# A Binder for a DUF3124 Domain-Containing Protein, Substitution by Substitution

The target is a DUF3124 domain-containing protein from Cyanophyceae.

Target sequence: MLLTACDAPKNNIPSPTSSPQVEPLTRITQPGTAISVKPEQIVISKGQIVYVPVYSHIYHGDKQEQFPLTVTLSIRNTSLTETIVIRSVRYYNSGGKLVKEHTEGNLQLPALATTEFFIPQQDSSGGSGANFIVEWVSEKKTVTEPIIEAVMISTRLQQGISFVTLGHVIQNIKP

Starting binder design: EEYAENPEDAFEKAYEYVEKNAEELIREVEESGEPVKDFYQHYRDKDGNRYEVRITVQKKEDGTYKAFLLNYYSPAQ

Folding the sequences together gives this model.
Amino acid sequence: MLLTACDAPKNNIPSPTSSPQVEPLTRITQPGTAISVKPEQIVISKGQIVYVPVYSHIYHGDKQEQFPLTVTLSIRNTSLTETIVIRSVRYYNSGGKLVKEHTEGNLQLPALATTEFFIPQQDSSGGSGANFIVEWVSEKKTVTEPIIEAVMISTRLQQGISFVTLGHVIQNIKP
Amino acid sequence: EEYAENPEDAFEKAYEYVEKNAEELIREVEESGEPVKDFYQHYRDKDGNRYEVRITVQKKEDGTYKAFLLNYYSPAQ
């Protein structure tokens, strides 16, 4: 028996936000089981696994209060000419548990394009020690590395707080 | 490690594996306590080229499951 869908966060939900997106390439081919049917071969010459620190909230005062934060993960292809492929974007909570895979298969990111992934303010499941793990690959050894960073924003209590964390390469992907 | 004649064949074999084993794959995701899990199938052709098909099984918000297959080709040295 299937359980009801996930627990959606409840809170001060802002208006829907749209962001520029590279077209997804995933298709669902079977009822009841979603299968990506894009037959794609990737001859990997370069790739990385990138850790991006994330805060779904921060503490202030003597740790008596939490400010929830919106999170925007930004992946920017810095190549002037080459497409890269984002093969996973995974959100982990402070306990190191996988919360969500944000891609629906491989995502082609054209030269100079940006793609973004969003954790809304009411989603506190990550904690102050959360992260994104991003995997990207390219068929070209000479491709420049994408810039991957997260922006956290809160406008709660009439004080605006915003800051950026930078991605850190933790592993090179080699065939 | 099984035989596959080319990337399309490797993908087809991995797709058939998912179809045949869908209930078990779903059970493994449920038992993990996490909303997604990766599974791998490996193939080799007569020339020594390798194919790795990563199968990502994810529980959707509506309680159904989806699988993403990414076929990954490594030429022989």

Every structure here is a computed model, and every binding effect described is a computational prediction, not a measurement.

## Q58R and Y72M

The first mutant carries two substitutions, Q58R in strand 2 and Y72M in strand 3. It ranks level with the starting design, which remains the best design so far. Q58 sits loosely near the target's E101 and T103; R58 packs on E101 and E104, forms a salt bridge with E104 and H-bonds to the backbone of T103. Y72 packs on target I44, and M72 covers I44 and R87. A positive charge plausibly suits the acidic E104, but the pose also shifts, and the gains bring no predicted advantage.

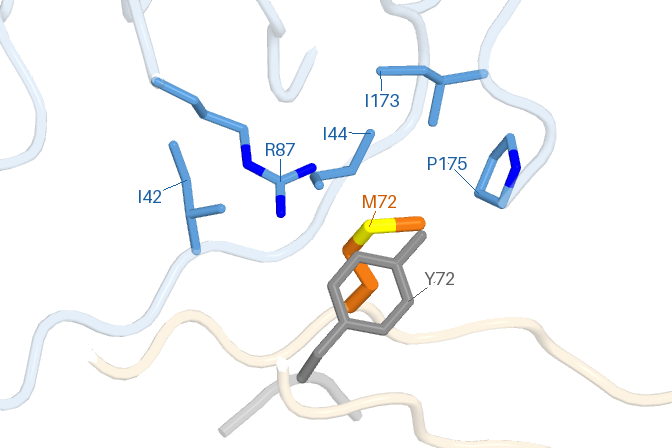
Close-up of Y72M, with the old side chain in gray, the new one in orange and target residues I42, I44, R87, I173 and P175 in blue. Throughout, dashed lines are the polar contacts of just the one model drawn; the text follows the consensus of the predictions, so the two can differ.

## D38Y

Here the single substitution is D38Y, in strand 1. The mutant ranks worse, so the starting design is kept. In that design, D38 forms a salt bridge with the target's R90. The model gives no reliable placement for Y38, so its new contacts are unknown. A likely factor is charge: tyrosine is neutral and cannot replace aspartate's attraction to an arginine.

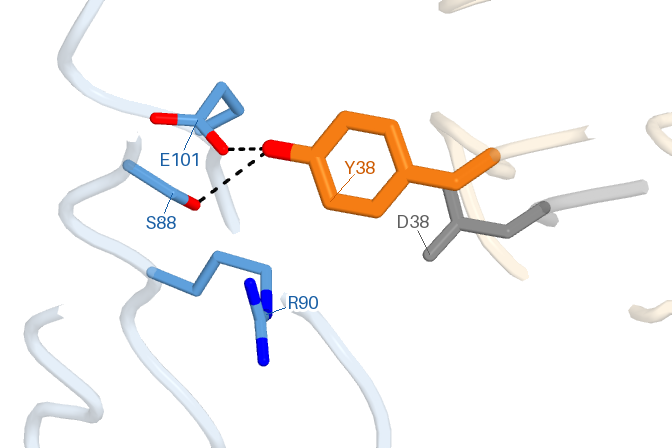
Close-up of D38Y beside target residues S88, R90 and E101.

## Y15A and V36M

This mutant pairs Y15A, in helix 1, with V36M, in strand 1. It is expected to be a weaker binder than the starting design, which stays in place. Y15 has no steady contact with the target, while V36 packs on target L98 and E101. Neither new side chain can be placed with confidence, so the contacts do not explain the drop, and nothing here separates one substitution from the other.

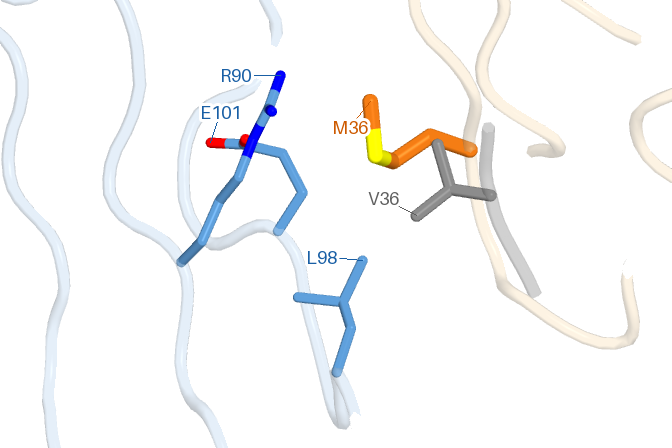
Close-up of V36M beside target residues R90, L98 and E101.

## Y73W

Y73W swaps one aromatic residue for a larger one near the end of strand 3. The mutant ranks about the same as the starting design, and the substitution is not carried forward. Y73 packs on the target's V43, and its backbone H-bonds with the backbone of I42. W73 keeps the packing but loses the backbone pairing as the pose shifts. Retained aromatic contact with V43 may be why so little changes.

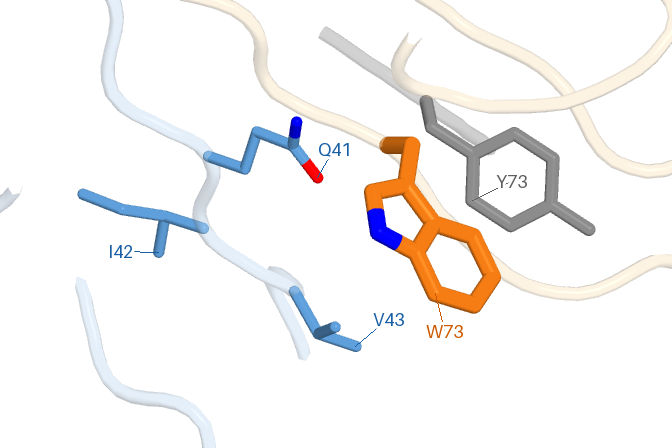
Close-up of Y73W beside target residues Q41, I42 and V43.

## P7N and F68E

Two substitutions come together: P7N in helix 1 and F68E in strand 3. By the score this mutant is inferior, and the starting design remains the best so far. P7 packs on target Q41, and F68 packs on target E104 and G105. The new side chains have no trustworthy position in the model. Still, F68E replaces a large nonpolar ring with a negative charge close to the target's own E104, which probably hurts. The share due to P7N is unknown.

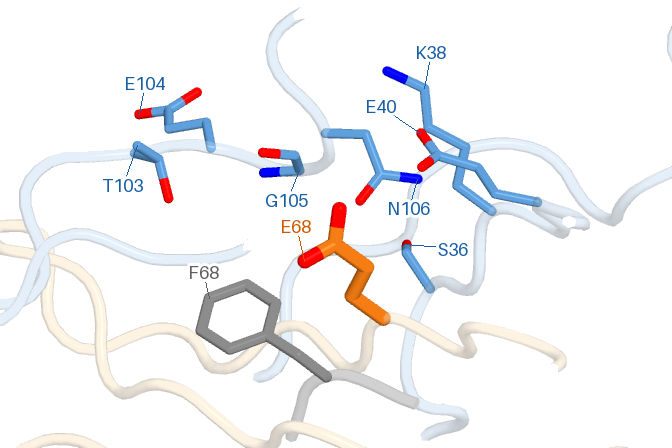
Close-up of F68E beside target residues S36, K38, E40, T103, E104, G105 and N106.

## A22N and E34D

A22N lies in helix 1 and E34D in the loop before strand 1. Together they leave the ranking essentially unchanged, so the starting design is retained. Position 22 has no steady target contact before or after. E34 packs on target L98 and H-bonds to its backbone; the shorter D34 merely comes near K97 and L98. The level result suggests that E34's contacts may add little, although the two substitutions are not tested apart.

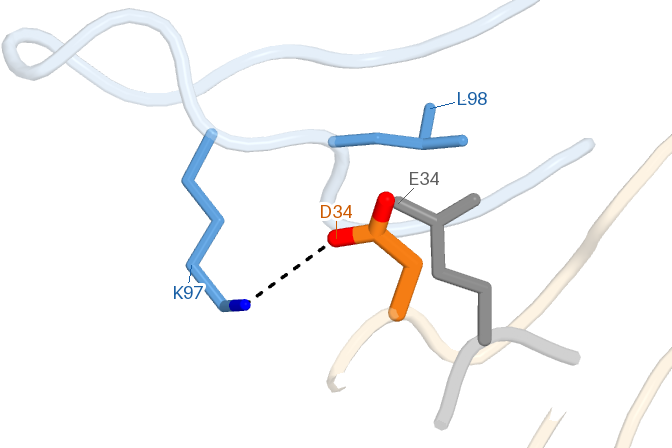
Close-up of E34D beside target residues K97 and L98.

## A67L and L69V

Both substitutions, A67L and L69V, fall in strand 3. This mutant ranks far better than the starting design and becomes the best design so far. The backbone of residue 67, which H-bonds with that of target S36, now pairs with A34 as well. L69 only grazes S36, whereas V69 packs on target V37 and its backbone pairs with S36 and K38. Elsewhere, binder E52 gains a salt bridge with target R87, while E34 loses its contacts with L98. Nonpolar V69 against nonpolar V37 is a plausible contributor, but the pose shifts and the pair cannot be split.

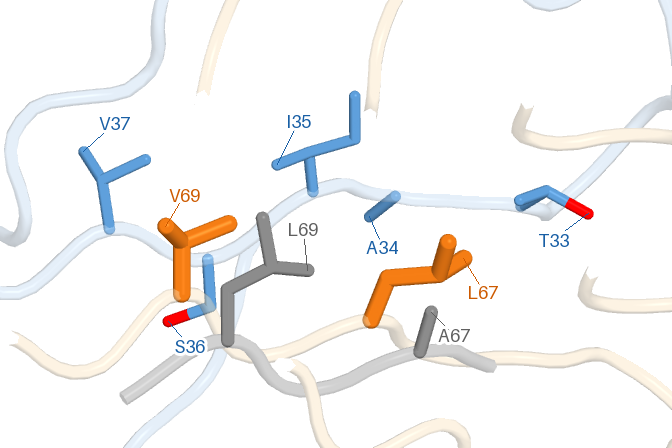
Close-up of A67L and L69V beside target residues T33, A34, I35, S36 and V37.

## K66F

K66F changes the residue just before that pair in strand 3. The mutant ranks far worse, and the best design so far is unchanged. K66 makes a salt bridge with target E104; F66 packs on target A34 instead. The pose shifts too, costing V69 its backbone pairing with S36 and L70 its packing on G105. Losing a positive charge beside an acidic residue is a likely part of the problem.

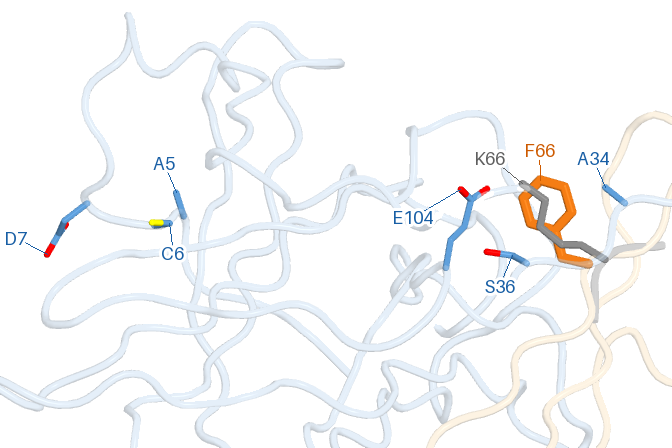
Close-up of K66F beside target residues A5, C6, D7, A34, S36 and E104.

## L70D

L70D puts a charged residue where strand 3 has a nonpolar one. It is expected to be a stronger binder, and this mutant is now the best design so far. L70 packs on the target's K38 and G105, while D70 packs on N106 and H-bonds to it. Some contacts disappear as the pose shifts, including the H-bond from binder Y72 to N106. The gain probably reflects a polar side chain meeting a polar partner.

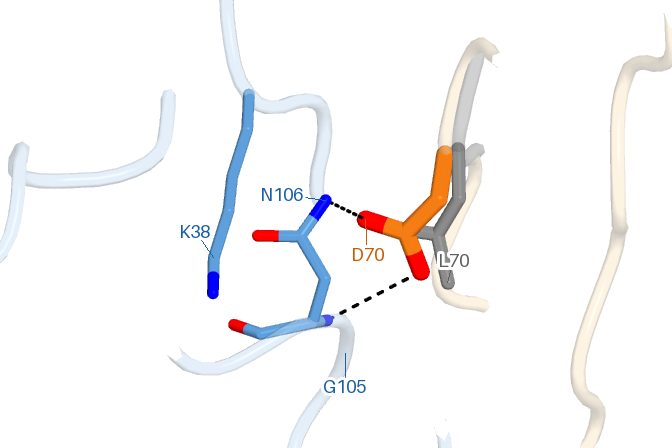
Close-up of L70D beside target residues K38, G105 and N106.

## V36M and Y72M

V36M in strand 1 is now combined with Y72M in strand 3. The mutant ranks worse than the best design so far, which is kept. V36 packs on target R90, L98 and E101, and M36 loses E101. Y72 packs on I42, I44 and R87, and M72 loses I42. D70 gains a salt bridge with R87, but E52 gives one up. Reduced packing may explain the result, though the blame cannot be assigned to either methionine.

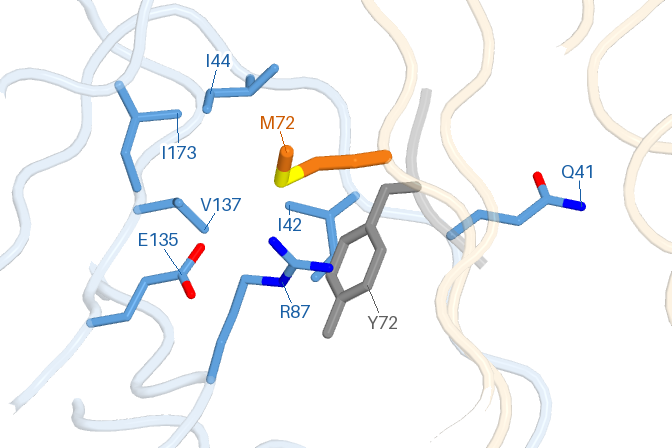
Close-up of Y72M beside target residues Q41, I42, I44, R87, E135, V137 and I173.

## N71S and Y73W

Y73W returns, this time with N71S two residues earlier in strand 3. The pair is superior by the score and becomes the best design so far. S71 gives up the packing of N71 on target Q41 but keeps its backbone pairing with I42. W73 holds the same contacts as Y73: packing on Q41 and V43, and backbone pairing with I42 and I44. The neighboring S74 gains an H-bond from its side chain to the backbone of I44. Tryptophan's larger aromatic surface could help, but the listed contacts do not show it, and N71S is never tested alone.

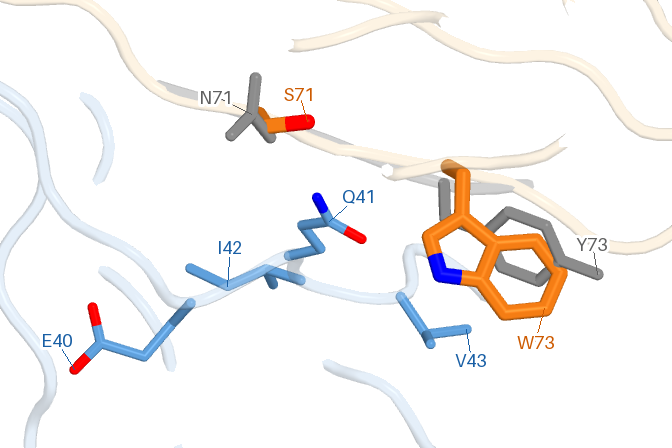
Close-up of Y73W and N71S, with the old binder laid onto the new pose, beside target residues E40, Q41, I42 and V43.

## K66F, on the new background

K66F is tried again in the improved design. Once more the mutant ranks far worse, and the best design so far stands. K66 now only comes near target A34 and E104, whereas F66 packs on S36 and E104. More local contact therefore does not mean a better prediction. As before, the missing positive charge near E104 is a reasonable suspect. F68 also loses its packing on E104, and E52 its salt bridge with R87.

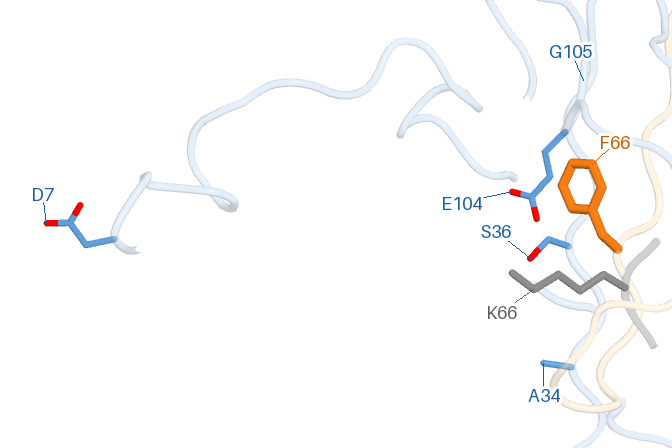
Close-up of K66F beside target residues D7, A34, S36, E104 and G105.

## E19Q and F68K

This mutant joins E19Q, in helix 1, to F68K, in strand 3. It is predicted to be a much weaker binder, so neither substitution is carried forward. E19 H-bonds to target T26, and Q19 has no steady contact. F68 packs on target S36, E104 and G105; K68 keeps only E104 and adds an H-bond to the backbone of T103. Even a charge opposite to E104's does not rescue the mutant, which suggests that the nonpolar ring of F68 matters. E19Q may add to the loss.

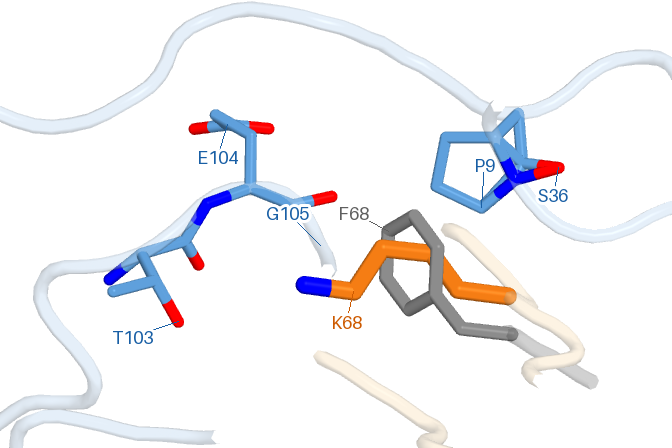
Close-up of F68K beside target residues P9, S36, T103, E104 and G105.

## Q58E and K60H

Q58E and K60H both lie in strand 2. With them the design ranks far worse, and the previous best is retained. Q58 packs on target E101 and H-bonds to the backbone of T103, while E58 only skims E101, T103 and E104. K60 has a salt bridge with E104 that H60 does not replace. The likely cause is charge: one substitution adds a negative group near two target glutamates, and the other removes a lysine that attracts one of them.

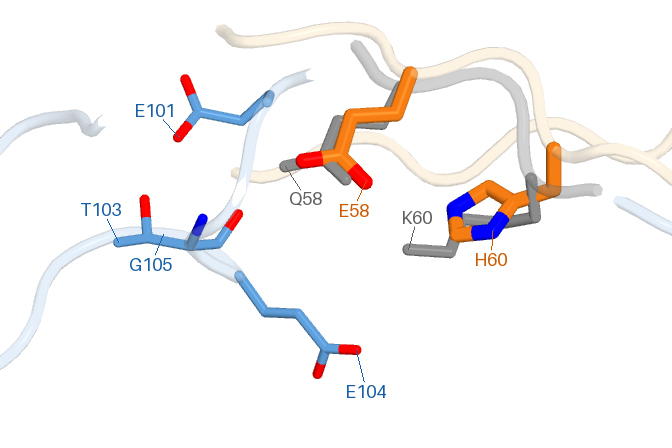
Close-up of Q58E and K60H beside target residues E101, T103, E104 and G105.

## T56D

T56D places an acid in the middle of strand 2. The mutant ranks about equal to the best design so far, which is not replaced. T56 scarcely reaches target R90, whereas D56 forms a salt bridge with it. D56 also lies close to the target's E101, which carries the same charge. Attraction to one neighbor and repulsion from the other may roughly cancel.

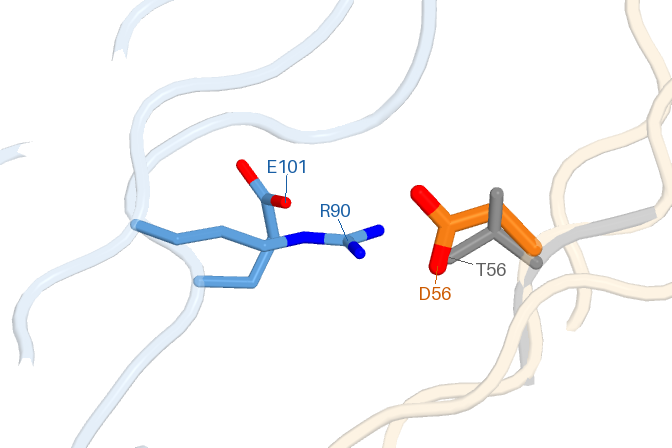
Close-up of T56D beside target residues R90 and E101.

## D38E

D38E keeps the negative charge in strand 1 but lengthens the side chain. The mutant is nevertheless inferior by a large margin, and D38 stays. E38 retains the salt bridge with target R90 and even packs on it, so the local contacts do not explain the result. The pose shifts, and S74 loses its H-bond to the backbone of I44. The extra length may be what this site tolerates poorly.

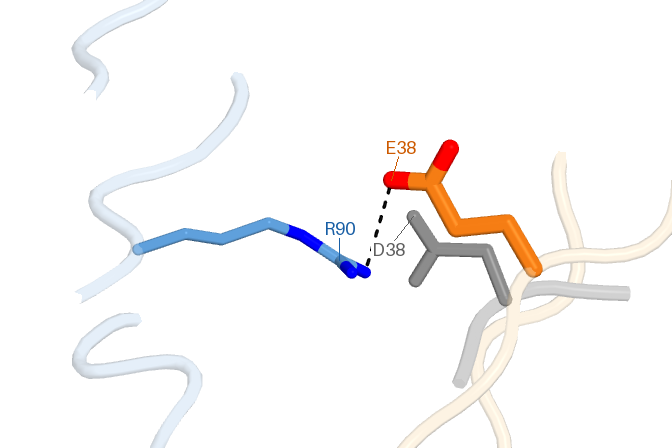
Close-up of D38E beside target residue R90.

## K66A and D70P

K66A and D70P both alter strand 3. This mutant ranks far worse, leaving the best design so far in place. K66 lies near target A34 and E104, and A66 has no steady contact. D70 packs on G105 and N106 and H-bonds to N106, including its backbone; P70 only approaches N106. Proline's side chain has no polar group to replace those H-bonds, a probable part of the loss. K66A also removes a positive charge, so the two effects remain entangled.

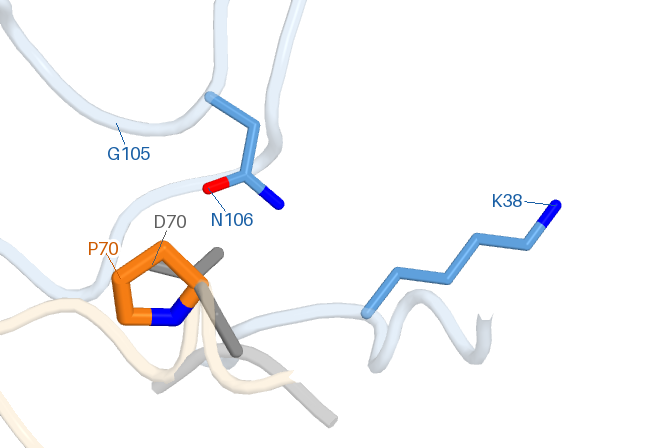
Close-up of D70P beside target residues K38, G105 and N106.

## The final design

The best design overall is the N71S and Y73W mutant, which also carries A67L, L69V and L70D. It ranks far better than the starting design.

Final binder sequence: EEYAENPEDAFEKAYEYVEKNAEELIREVEESGEPVKDFYQHYRDKDGNRYEVRITVQKKEDGTYKLFVDSYWSPAQ

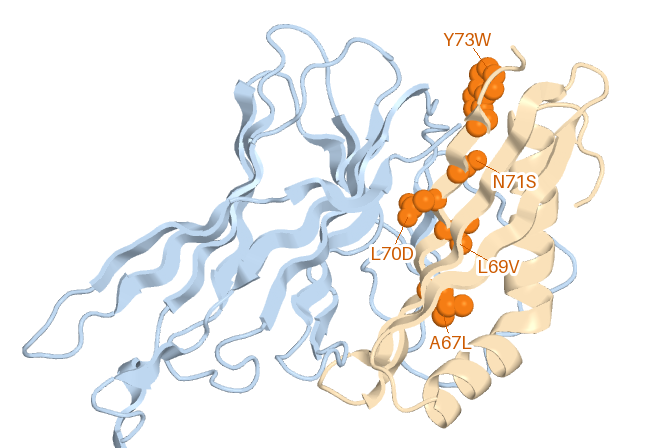
The whole final complex, with the target in pale blue, the binder in pale orange and the side chains that differ from the start as orange spheres.

## What this target wants from a binder

The predictions favor a binder whose strand 3 pairs, backbone to backbone, with two target stretches, A34 to S36 and I42 to I44. Along that strand, nonpolar L67 and V69 suit I35 and V37, although they are tested only together. Position 68 favors a large nonpolar ring: both charged replacements rank worse, each with a partner substitution. Position 70 favors aspartate, which can H-bond to N106. An aromatic residue at 73 suits V43; tryptophan matches tyrosine in the starting design and ranks better later, alongside N71S.

Charge matters around the target's acidic E101 and E104. The predictions favor lysine at 66 and 60, and advise against a negative charge at 58, though the evidence for 58 and 60 comes from one joint mutant. Facing R90, position 38 favors aspartate specifically, since neither tyrosine nor the longer glutamate does as well.

Valine at 36 looks safer than methionine, which appears only in mutants that rank worse, always with a partner. Methionine at 72 is less clear, level in one pair and worse in another. The broader lesson is to match charge and size together: a salt bridge or an added contact does not by itself promise a better prediction.